Nanobody designs against a bacterial methylated-DNA-[protein]-cysteine S-methyltransferase DNA binding domain-containing protein

Target sequence: MQGKVQQTEFYRKIVAVVCSIPPGRVASYGQVAALAGFPGYARHVSRVLRAVPDGDEVPWHRVLSAEGRVRIPHAAGAQVQRQLLLQEGVAVDGRRVDLKRFGWDPFAGK

Starting nanobody, numbered sequentially along the chain: DVQLQASGGGSVQAGGSLRLSCVASQNISYFAFLGWYRQVPGSQRERVALIVGAAIKYAGSVEGRFTISRDNAKNSIYLQMNNLKPEDSAVYYCRAGSRRDYWGQGTQVTVSS

Backbone model:
Amino acid sequence: MQGKVQQTEFYRKIVAVVCSIPPGRVASYGQVAALAGFPGYARHVSRVLRAVPDGDEVPWHRVLSAEGRVRIPHAAGAQVQRQLLLQEGVAVDGRRVDLKRFGWDPFAGK
Amino acid sequence: DVQLQASGGGSVQAGGSLRLSCVASQNISYFAFLGWYRQVPGSQRERVALIVGAAIKYAGSVEGRFTISRDNAKNSIYLQMNNLKPEDSAVYYCRAGSRRDYWGQGTQVTVSS
């Protein structure tokens, strides 16, 4: 059953939104869910991103809680998420990212 | 590789309407963003309308006059342009993608006084 979730419309739409987050920007689980057309499904987004295979190029590390906390329990772990964000120039203070500074606005710019 | 084919441009008098179409060579259901942009010679391409997932935003200069839409069954993106003004004259480009951006070849819109 969980393999079918990875092939579903929900999975594909979530991954498409996450893959659109540029390096150096972050989004909340709720923002990703709403943009994918599933408002209120933040926990389901978290579950999808936990299941993304390590070899996939999906930037799961760019997705955080609404409070900006590094909490995704991807197989690689929270330390890896922090390091990937730092490599992209995203400041991580302990386990927090300032979403006012680093939050993704898909409509910003030209 | 995804190809986008834009059409529907033309010449129209101010106050008139046009409908632009953009047909993709692949399924657009899973693209994260779909949009229309425009460019006049010597200027940067500017965003006219953008769909990101379930959200839509328009440039202020076209809000209320232009409507972006999609038909997933036809792999098509549309721009309905009403109450056209001479300042809307430009080459219009469709855009689609997620990880990568794909652009149409452009279709010319000319609005005369």
């Amino acid at each position: 059953m969980q393999g079918k979730v990875q092939q579903t419309e929900f999975y594909r739409k979530i991954v498409a939104v996450v893959c659109s987050i540029p390096p150096g920007r972050v989004a909340s689980y709720g923002q990703v869910a709403a943009l994918a057309g599933f408002p209120g499904y933040a926990r389901h987004v978290s579950r999808v991103l936990r299941a993304v295979p390590d070899g996939d190029e999906v930037p799961w590390h760019r997705v955080l809680s609404a409070e900006g906390r590094v909490r995704i329990p991807h197989a690689a772990g929270a330390q890896v998420q922090r390091q990937l964000l730092l490599q992209e120039g995203v400041a991580v203070d302990g386990r927090r990212v300032d979403l006012k500074r680093f939050g993704w606005d898909p409509f910003a710019g030209k | 590789d995804v190809q986008l084919q834009a059409s529907g441009g033309g010449s129209v008098q101010a106050g008139g309407s046009l409908r632009l179409s953009c047909v993709a060579s692949q399924n657009i259901s899973y693209f994260a963003f779909l949009g229309w942009y425009r460019q006049v010679p010597g200027s940067q391409r500017e965003r006219v309308a953008l769909i990101v997932g379930a959200a839509i935003k328009y440039a202020g200069s076209v809000e209320g006059r232009f409507t972006i839409s999609r038909d997933n069954a036809k792999n098509s993106i549309y721009l309905q342009m009403n109450n056209l003004k001479p300042e809307d004259s430009a080459v219009y480009y469709c855009r689609a993608g997620s990880r990568r951006d794909y652009w149409g070849q452009g279709t010319q819109v000319t609005v005369s006084s």

All structures and binding outcomes here are computer predictions, judged by how a model scored the interface, and none was measured.

Design 1. With L50Y and A55I in CDR2, the nanobody was predicted to bind far worse than the starting design. Its Leu50 and Ala55 had both packed against Phe107, in a loop of the target, and the mutant could not be placed with confidence. Two larger side chains around one aromatic ring may have been more than the space allowed.

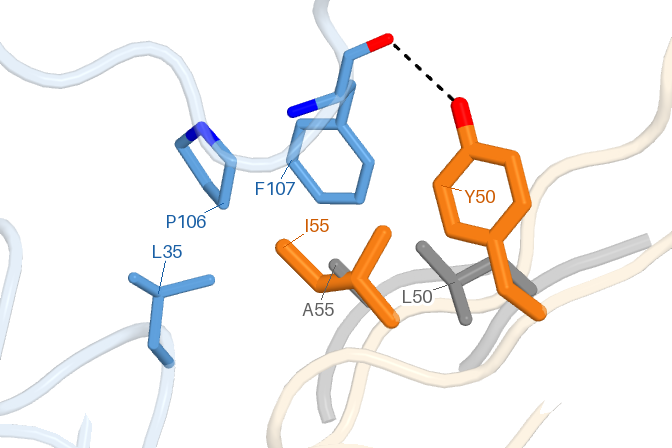
A55I and L50Y near target Leu35, Pro106 and Phe107, with old side chains in gray, new ones in orange and target residues in blue. In every panel, a dashed line is a polar contact in that particular model; a bond that most other predictions lack is treated as absent in the text.

Design 2. Y30R in CDR1 and V52M in CDR2 were far inferior by the score to the starting design, still the best so far. Tyr30 had rested on the target's Glu9, Arg12 and Lys13, and Val52 on its Pro106 and Phe107. No reliable pose emerged. Arginine might have been repelled by the two basic residues, or the longer methionine might have fitted poorly.

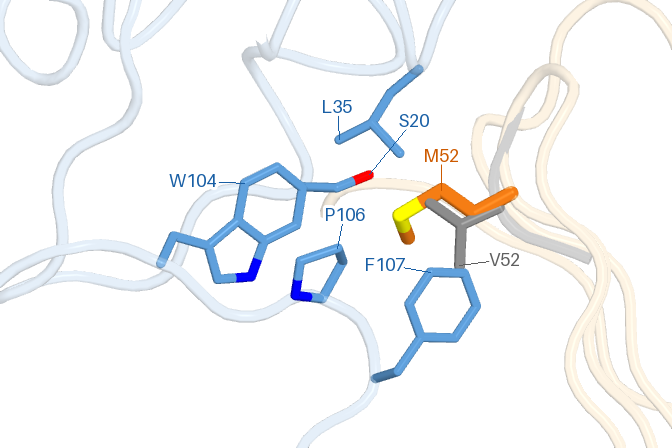
V52M with target Ser20, Leu35, Trp104, Pro106 and Phe107.

Design 3. Combining G53S in CDR2 with R99V in CDR3 made predicted binding much worse. Gly53 had only grazed target Leu35, whereas Arg99 had packed on target Cys19 and Glu57 and hydrogen-bonded to the latter's backbone. Valine cannot make that side-chain bond, and serine restricts the backbone more than glycine, but the pose was too uncertain to say which mattered.

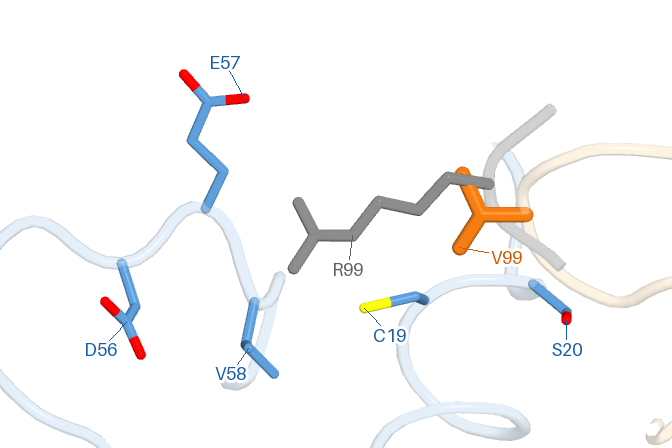
R99V with target Cys19, Ser20 and Asp56 to Val58.

Design 4. The pair V52N and S98F was also far inferior by the score. It put a polar amide where Val52 had met the target's nonpolar Pro106 and Phe107, and a large ring where CDR3's Ser98 had lain against target Ala16. Either mismatch could have been costly, though the model settled on no arrangement that would show it.

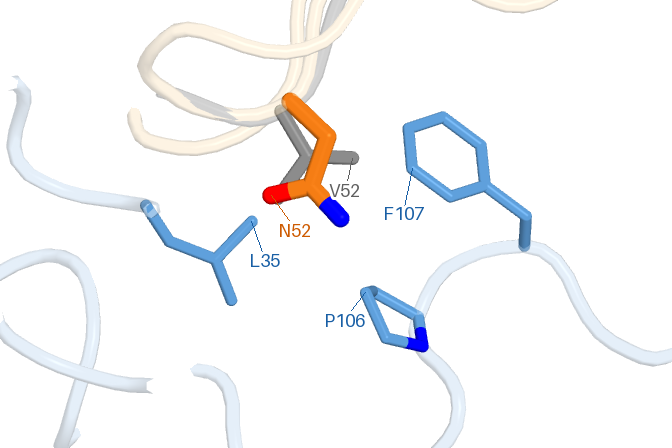
V52N, laid onto the earlier design's pose, with target Leu35, Pro106 and Phe107.

Design 5. A nanobody carrying Y30W and R99T was predicted to bind worse than the starting design. Of the three target residues that Tyr30 had covered, Trp30 kept only Arg12. Thr99 still packed on target Cys19 but lacked arginine's contacts with target Glu57. Both positions gave up contacts, so the decline could not be assigned to one.

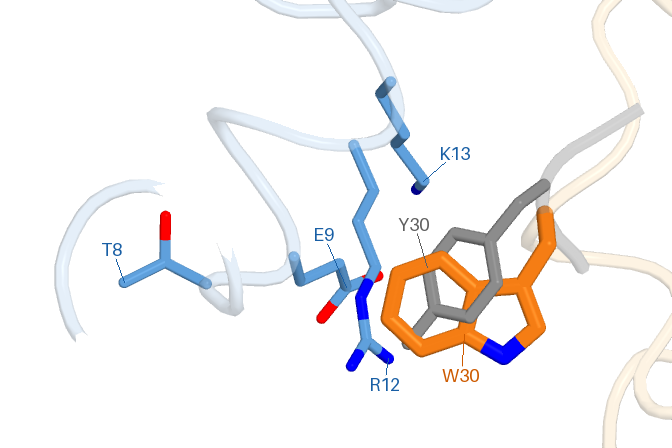
Y30W with target Thr8, Glu9, Arg12 and Lys13.

Design 6. A54W in CDR2, together with R99G, was inferior by the score. Trp54 packed on the target's Gly37 and Pro39 but lost the backbone-to-backbone hydrogen bond that Ala54 had made with target Leu35. Gly99 traded arginine's contacts for a bond from its backbone to target Ser20. In CDR1, Ala32 shifted from target Ala16 to Val17, and Phe33 reached target Trp104 and Pro106. The new packing apparently did not repay the losses.

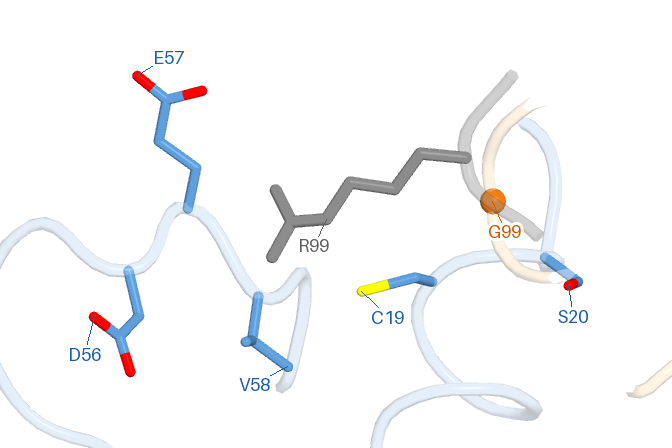
R99G with target Cys19, Ser20 and Asp56 to Val58.

Design 7. Mutations A54Y and S98M led to worse predicted binding. Tyr54 kept the backbone bond to target Leu35, hydrogen-bonded to target Lys13 and packed on the target's Ala36 and Gly37. Met98 left target Ala16 and only brushed Cys19 and Ser20. The loosened CDR3 contact may have outweighed the gains, or those gains may have been worth little.

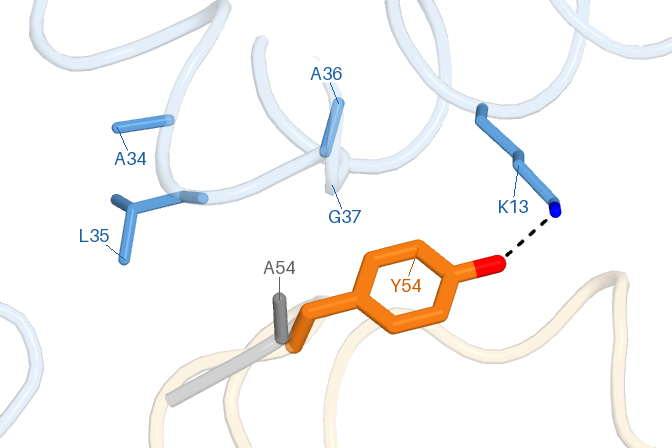
A54Y with target Lys13 and Ala34 to Gly37.

Design 8. With L50W and R99N, the design was far inferior by the score and had no dependable pose. Tryptophan is much bulkier than the leucine that had packed on target Phe107, and asparagine probably lacked arginine's reach to target Glu57. As in design 1, an aromatic residue at nanobody position 50 accompanied the loss of a clear binding mode.

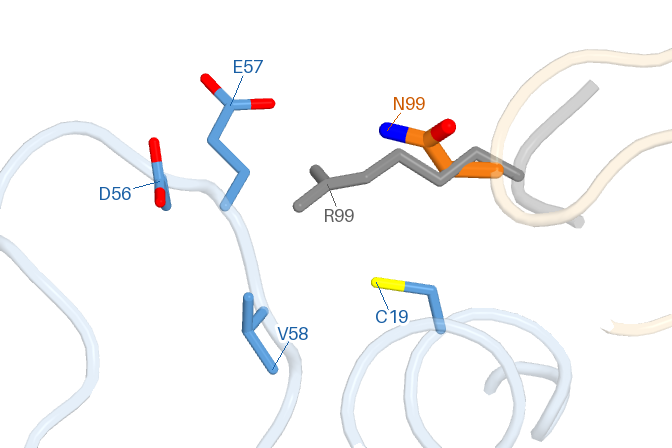
R99N with target Cys19 and Asp56 to Val58.

Design 9. Pairing A55F with R99G gave a nanobody predicted to bind worse. Phe55 kept the contact with target Phe107 and extended to Ala34 and Leu35 on a target helix. Tyr30 gained a hydrogen bond to target Arg12, and Phe33 met target Trp104. Gly99, however, lost target Glu57 and scarcely reached Cys19 and Ser20, which may have cost more than the rest added.

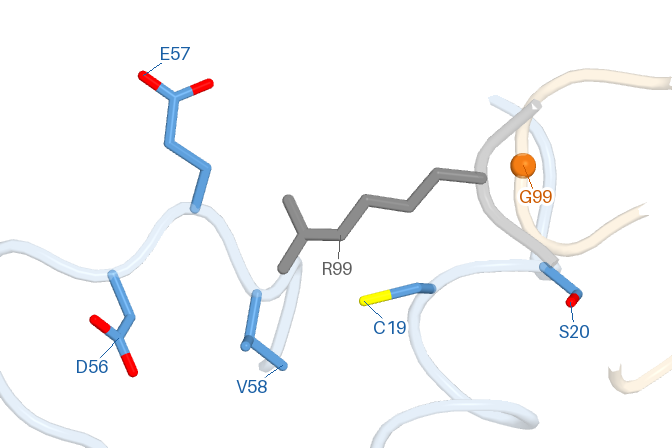
R99G with target Cys19, Ser20 and Asp56 to Val58.

Design 10. S29N in CDR1 and L50I were inferior by the score, leaving the starting design the best so far. Ser29 had just skimmed target Lys13, while Asn29 hydrogen-bonded to both it and target Glu9, although neighboring Tyr30 lost its packing on that glutamate. Ile50 packed on target Phe107 as leucine had. These contacts did not clearly explain the decline.

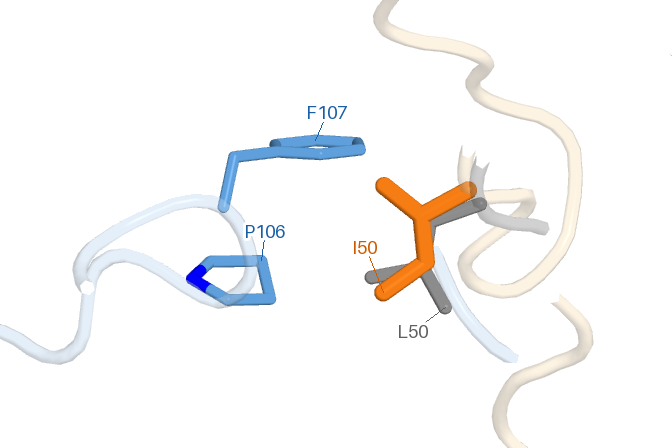
L50I with target Pro106 and Phe107.

Design 11. The combination of F33V and R99T was predicted to bind far better and became the best design so far. Val33 only lightly touched target Ser20, where Phe33 had packed. Thr99 gave up target Glu57 and formed a backbone-to-backbone hydrogen bond with target Cys19. Ala32 gained target Val17, while Tyr30 left target Glu9 and Ser98 left target Ala16. Smaller side chains may have let the loops settle closer to the target helix. R99T had also appeared in the inferior design 5, so its value may depend on its partner; neither mutation was tested alone.

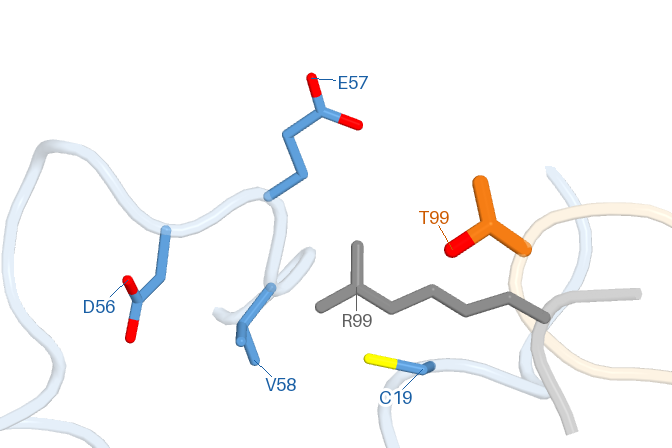
R99T with target Cys19 and Asp56 to Val58.

Design 12. Added to design 11, L50F and G53Y were far inferior by the score. Leu50 had packed on target Phe107, and Gly53 had sat at the edge of contact with target Leu35. With rings at both positions, the model found no convincing complex. Crowding of CDR2 was a plausible cause, consistent with the earlier aromatic replacements of Leu50.

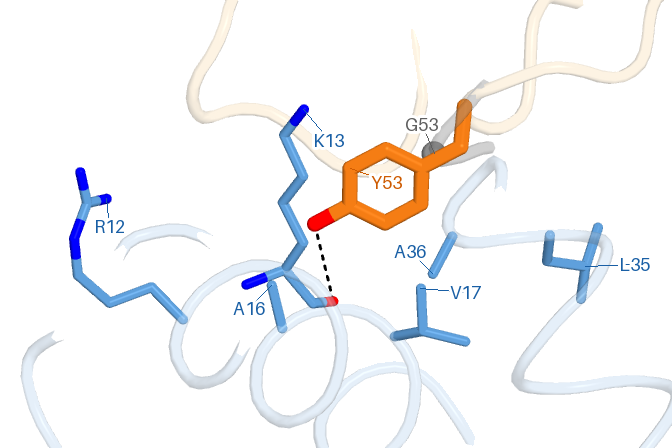
G53Y with target Arg12, Lys13, Ala16, Val17, Leu35 and Ala36.

Design 13. Predicted binding was much worse with S29Q and V33Y than for design 11. The backbone of Ser29 had been hydrogen-bonded to target Arg12, whereas Gln29 made only glancing contact with the target's Glu9 and Lys13. Tyr33 packed on target Ser20, Tyr30 regained target Glu9, and Ala32 lost target Val17. This return toward the starting contacts suggested that a ring at position 33 held CDR1 in a less favorable position, although S29Q may have contributed.

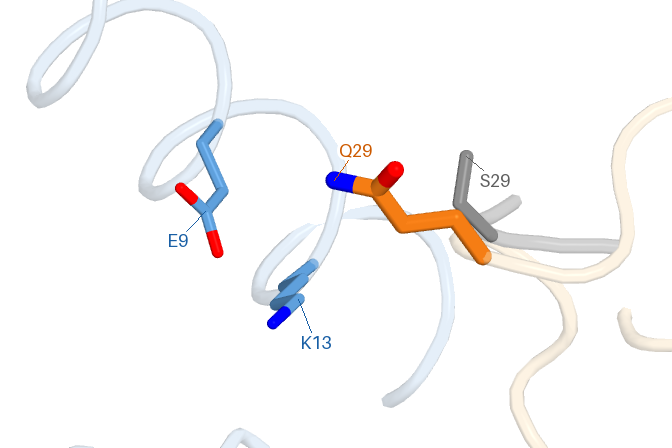
S29Q with target Glu9 and Lys13, the old binder laid onto the new pose.

Design 14. A54Q with T99V was far inferior by the score. Both backbone bonds survived, to target Leu35 and Cys19 respectively, and Gln54 added packing on target Gly37 while Val99 added packing on that cysteine. The contacts did not account for so large a drop. Valine resembles threonine in shape but lacks its hydroxyl, which may have mattered, as may the longer side chain at 54.

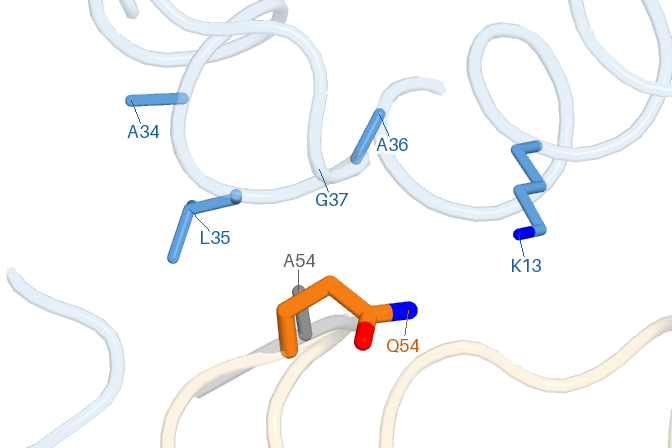
A54Q with target Lys13 and Ala34 to Gly37.

Design 15. The CDR2 mutations A55W and K57Y were predicted to make binding far worse than in design 11. The nanobody's Ala55 and Lys57 had both packed on target Phe107, lysine presumably through the nonpolar part of its chain. The mutant's placement was unresolved. Aromatic rings can stack on phenylalanine, but two more probably could not fit here.

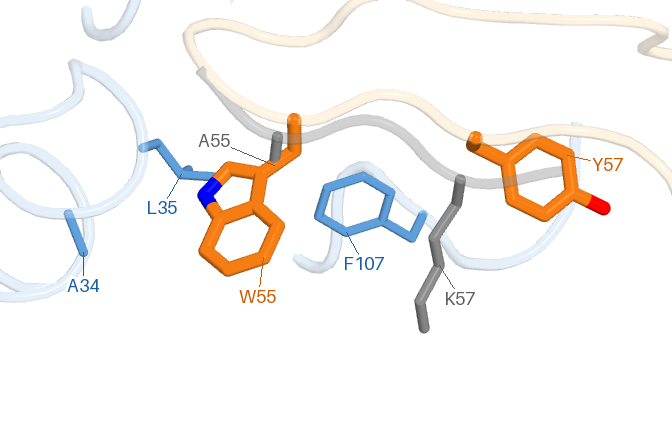
A55W and K57Y with target Ala34, Leu35 and Phe107.

Design 16. Y30N and the CDR3 mutation D101P were superior by the score to design 11, and both were carried into the new best design so far. Asn30 merely grazed target Ala16, as Tyr30 had in design 11, and neither Asp101 nor Pro101 made lasting contact with the target. Ser98, however, gained a hydrogen bond to the backbone of target Ser20. Proline may have stiffened CDR3 in a suitable shape, but its effect could not be separated from that of Y30N.

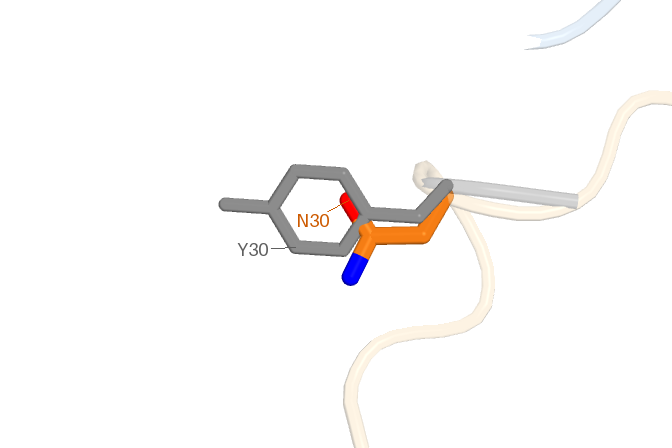
Y30N, with no target residue close enough to be drawn.

Design 17. With A32L and A54M, the nanobody was predicted to bind far worse than design 16. Ala32 had packed on Ala16 and Val17 of the target helix, and Ala54 had bonded through its backbone to target Leu35. Both contacts call for a close approach, which longer side chains may have obstructed. No trustworthy pose was available to check this.

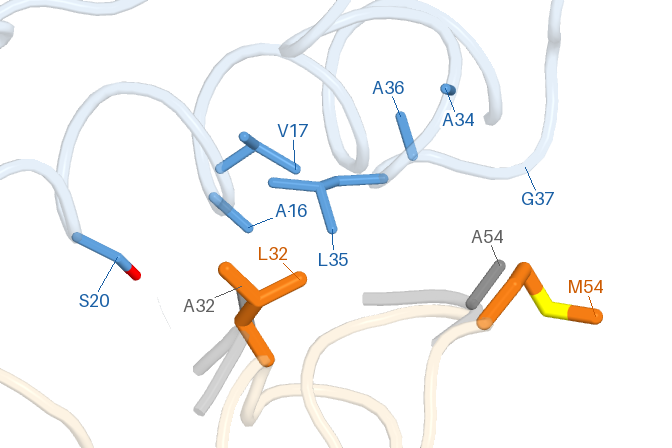
A32L and A54M with target Ala16, Val17, Ser20 and Ala34 to Gly37.

Design 18. A32V and A55I were inferior by the score to design 16. Val32 kept the target's Ala16 and Val17 and added Ser20, and Ile55 kept target Phe107 and added Leu35. These extra contacts did not explain the result, though branched side chains may have fitted less comfortably than alanine.

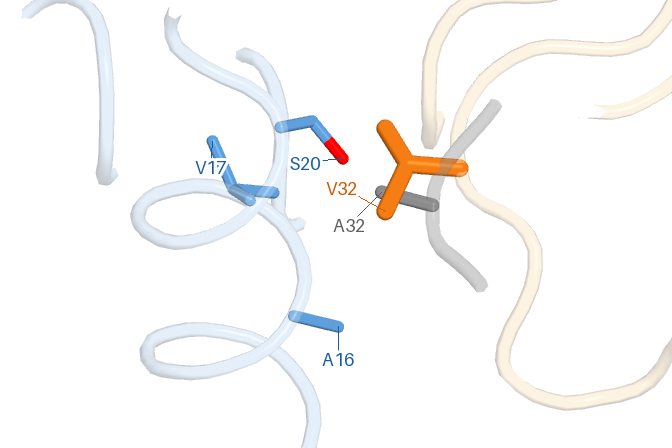
A32V with target Ala16, Val17 and Ser20.

Design 16 was the best overall. It carried Y30N, F33V, R99T and D101P, had a confidently modelled interface and was predicted to bind far better than the starting nanobody.

Final sequence: DVQLQASGGGSVQAGGSLRLSCVASQNISNFAVLGWYRQVPGSQRERVALIVGAAIKYAGSVEGRFTISRDNAKNSIYLQMNNLKPEDSAVYYCRAGSTRPYWGQGTQVTVSS

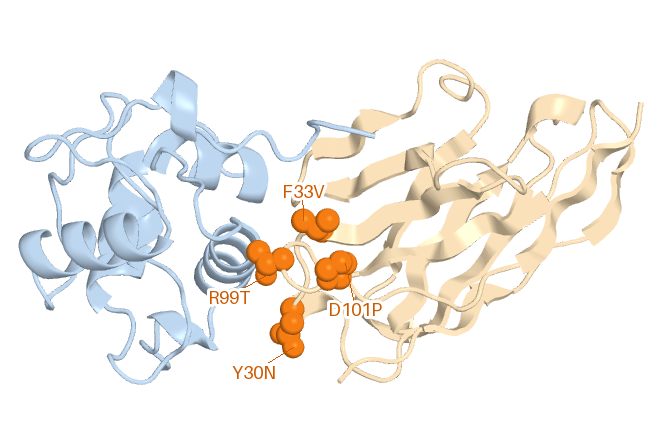
The final complex, with the target in pale blue, the nanobody in pale orange and side chains that differ from the start as orange spheres.

The predictions favored a binder that surrounded target Phe107 with mostly aliphatic side chains. In the final design, nanobody Leu50, Val52, Ala55 and Lys57 packed on that ring, and Val52 also met the target's Leu35, Trp104 and Pro106. Framework Arg47, which was never varied, packed on the same ring and hydrogen-bonded to the backbone of the target's Phe107, Gly109 and Lys110.

Along the target's helices, they favored small residues and bonds to the backbone: nanobody Ala32 against target Ala16 and Val17, Ala54 bonded to target Leu35, and Ser98 bonded to target Ser20. Valine at nanobody position 33 was favored together with threonine at 99, which finally packed on target Pro23. Asn30 and Pro101 were favored as a pair, despite little direct contact.

Since mutations always came in pairs, what to avoid was inferred from patterns. The predictions went against aromatic residues at nanobody positions 33, 50, 55 and 57, longer or polar replacements for Val52, and enlargement of Ala32, Gly53, Ala54 or Ser98. Added contacts often accompanied worse predicted binding, so a close fit with compact side chains appeared to suit this target best.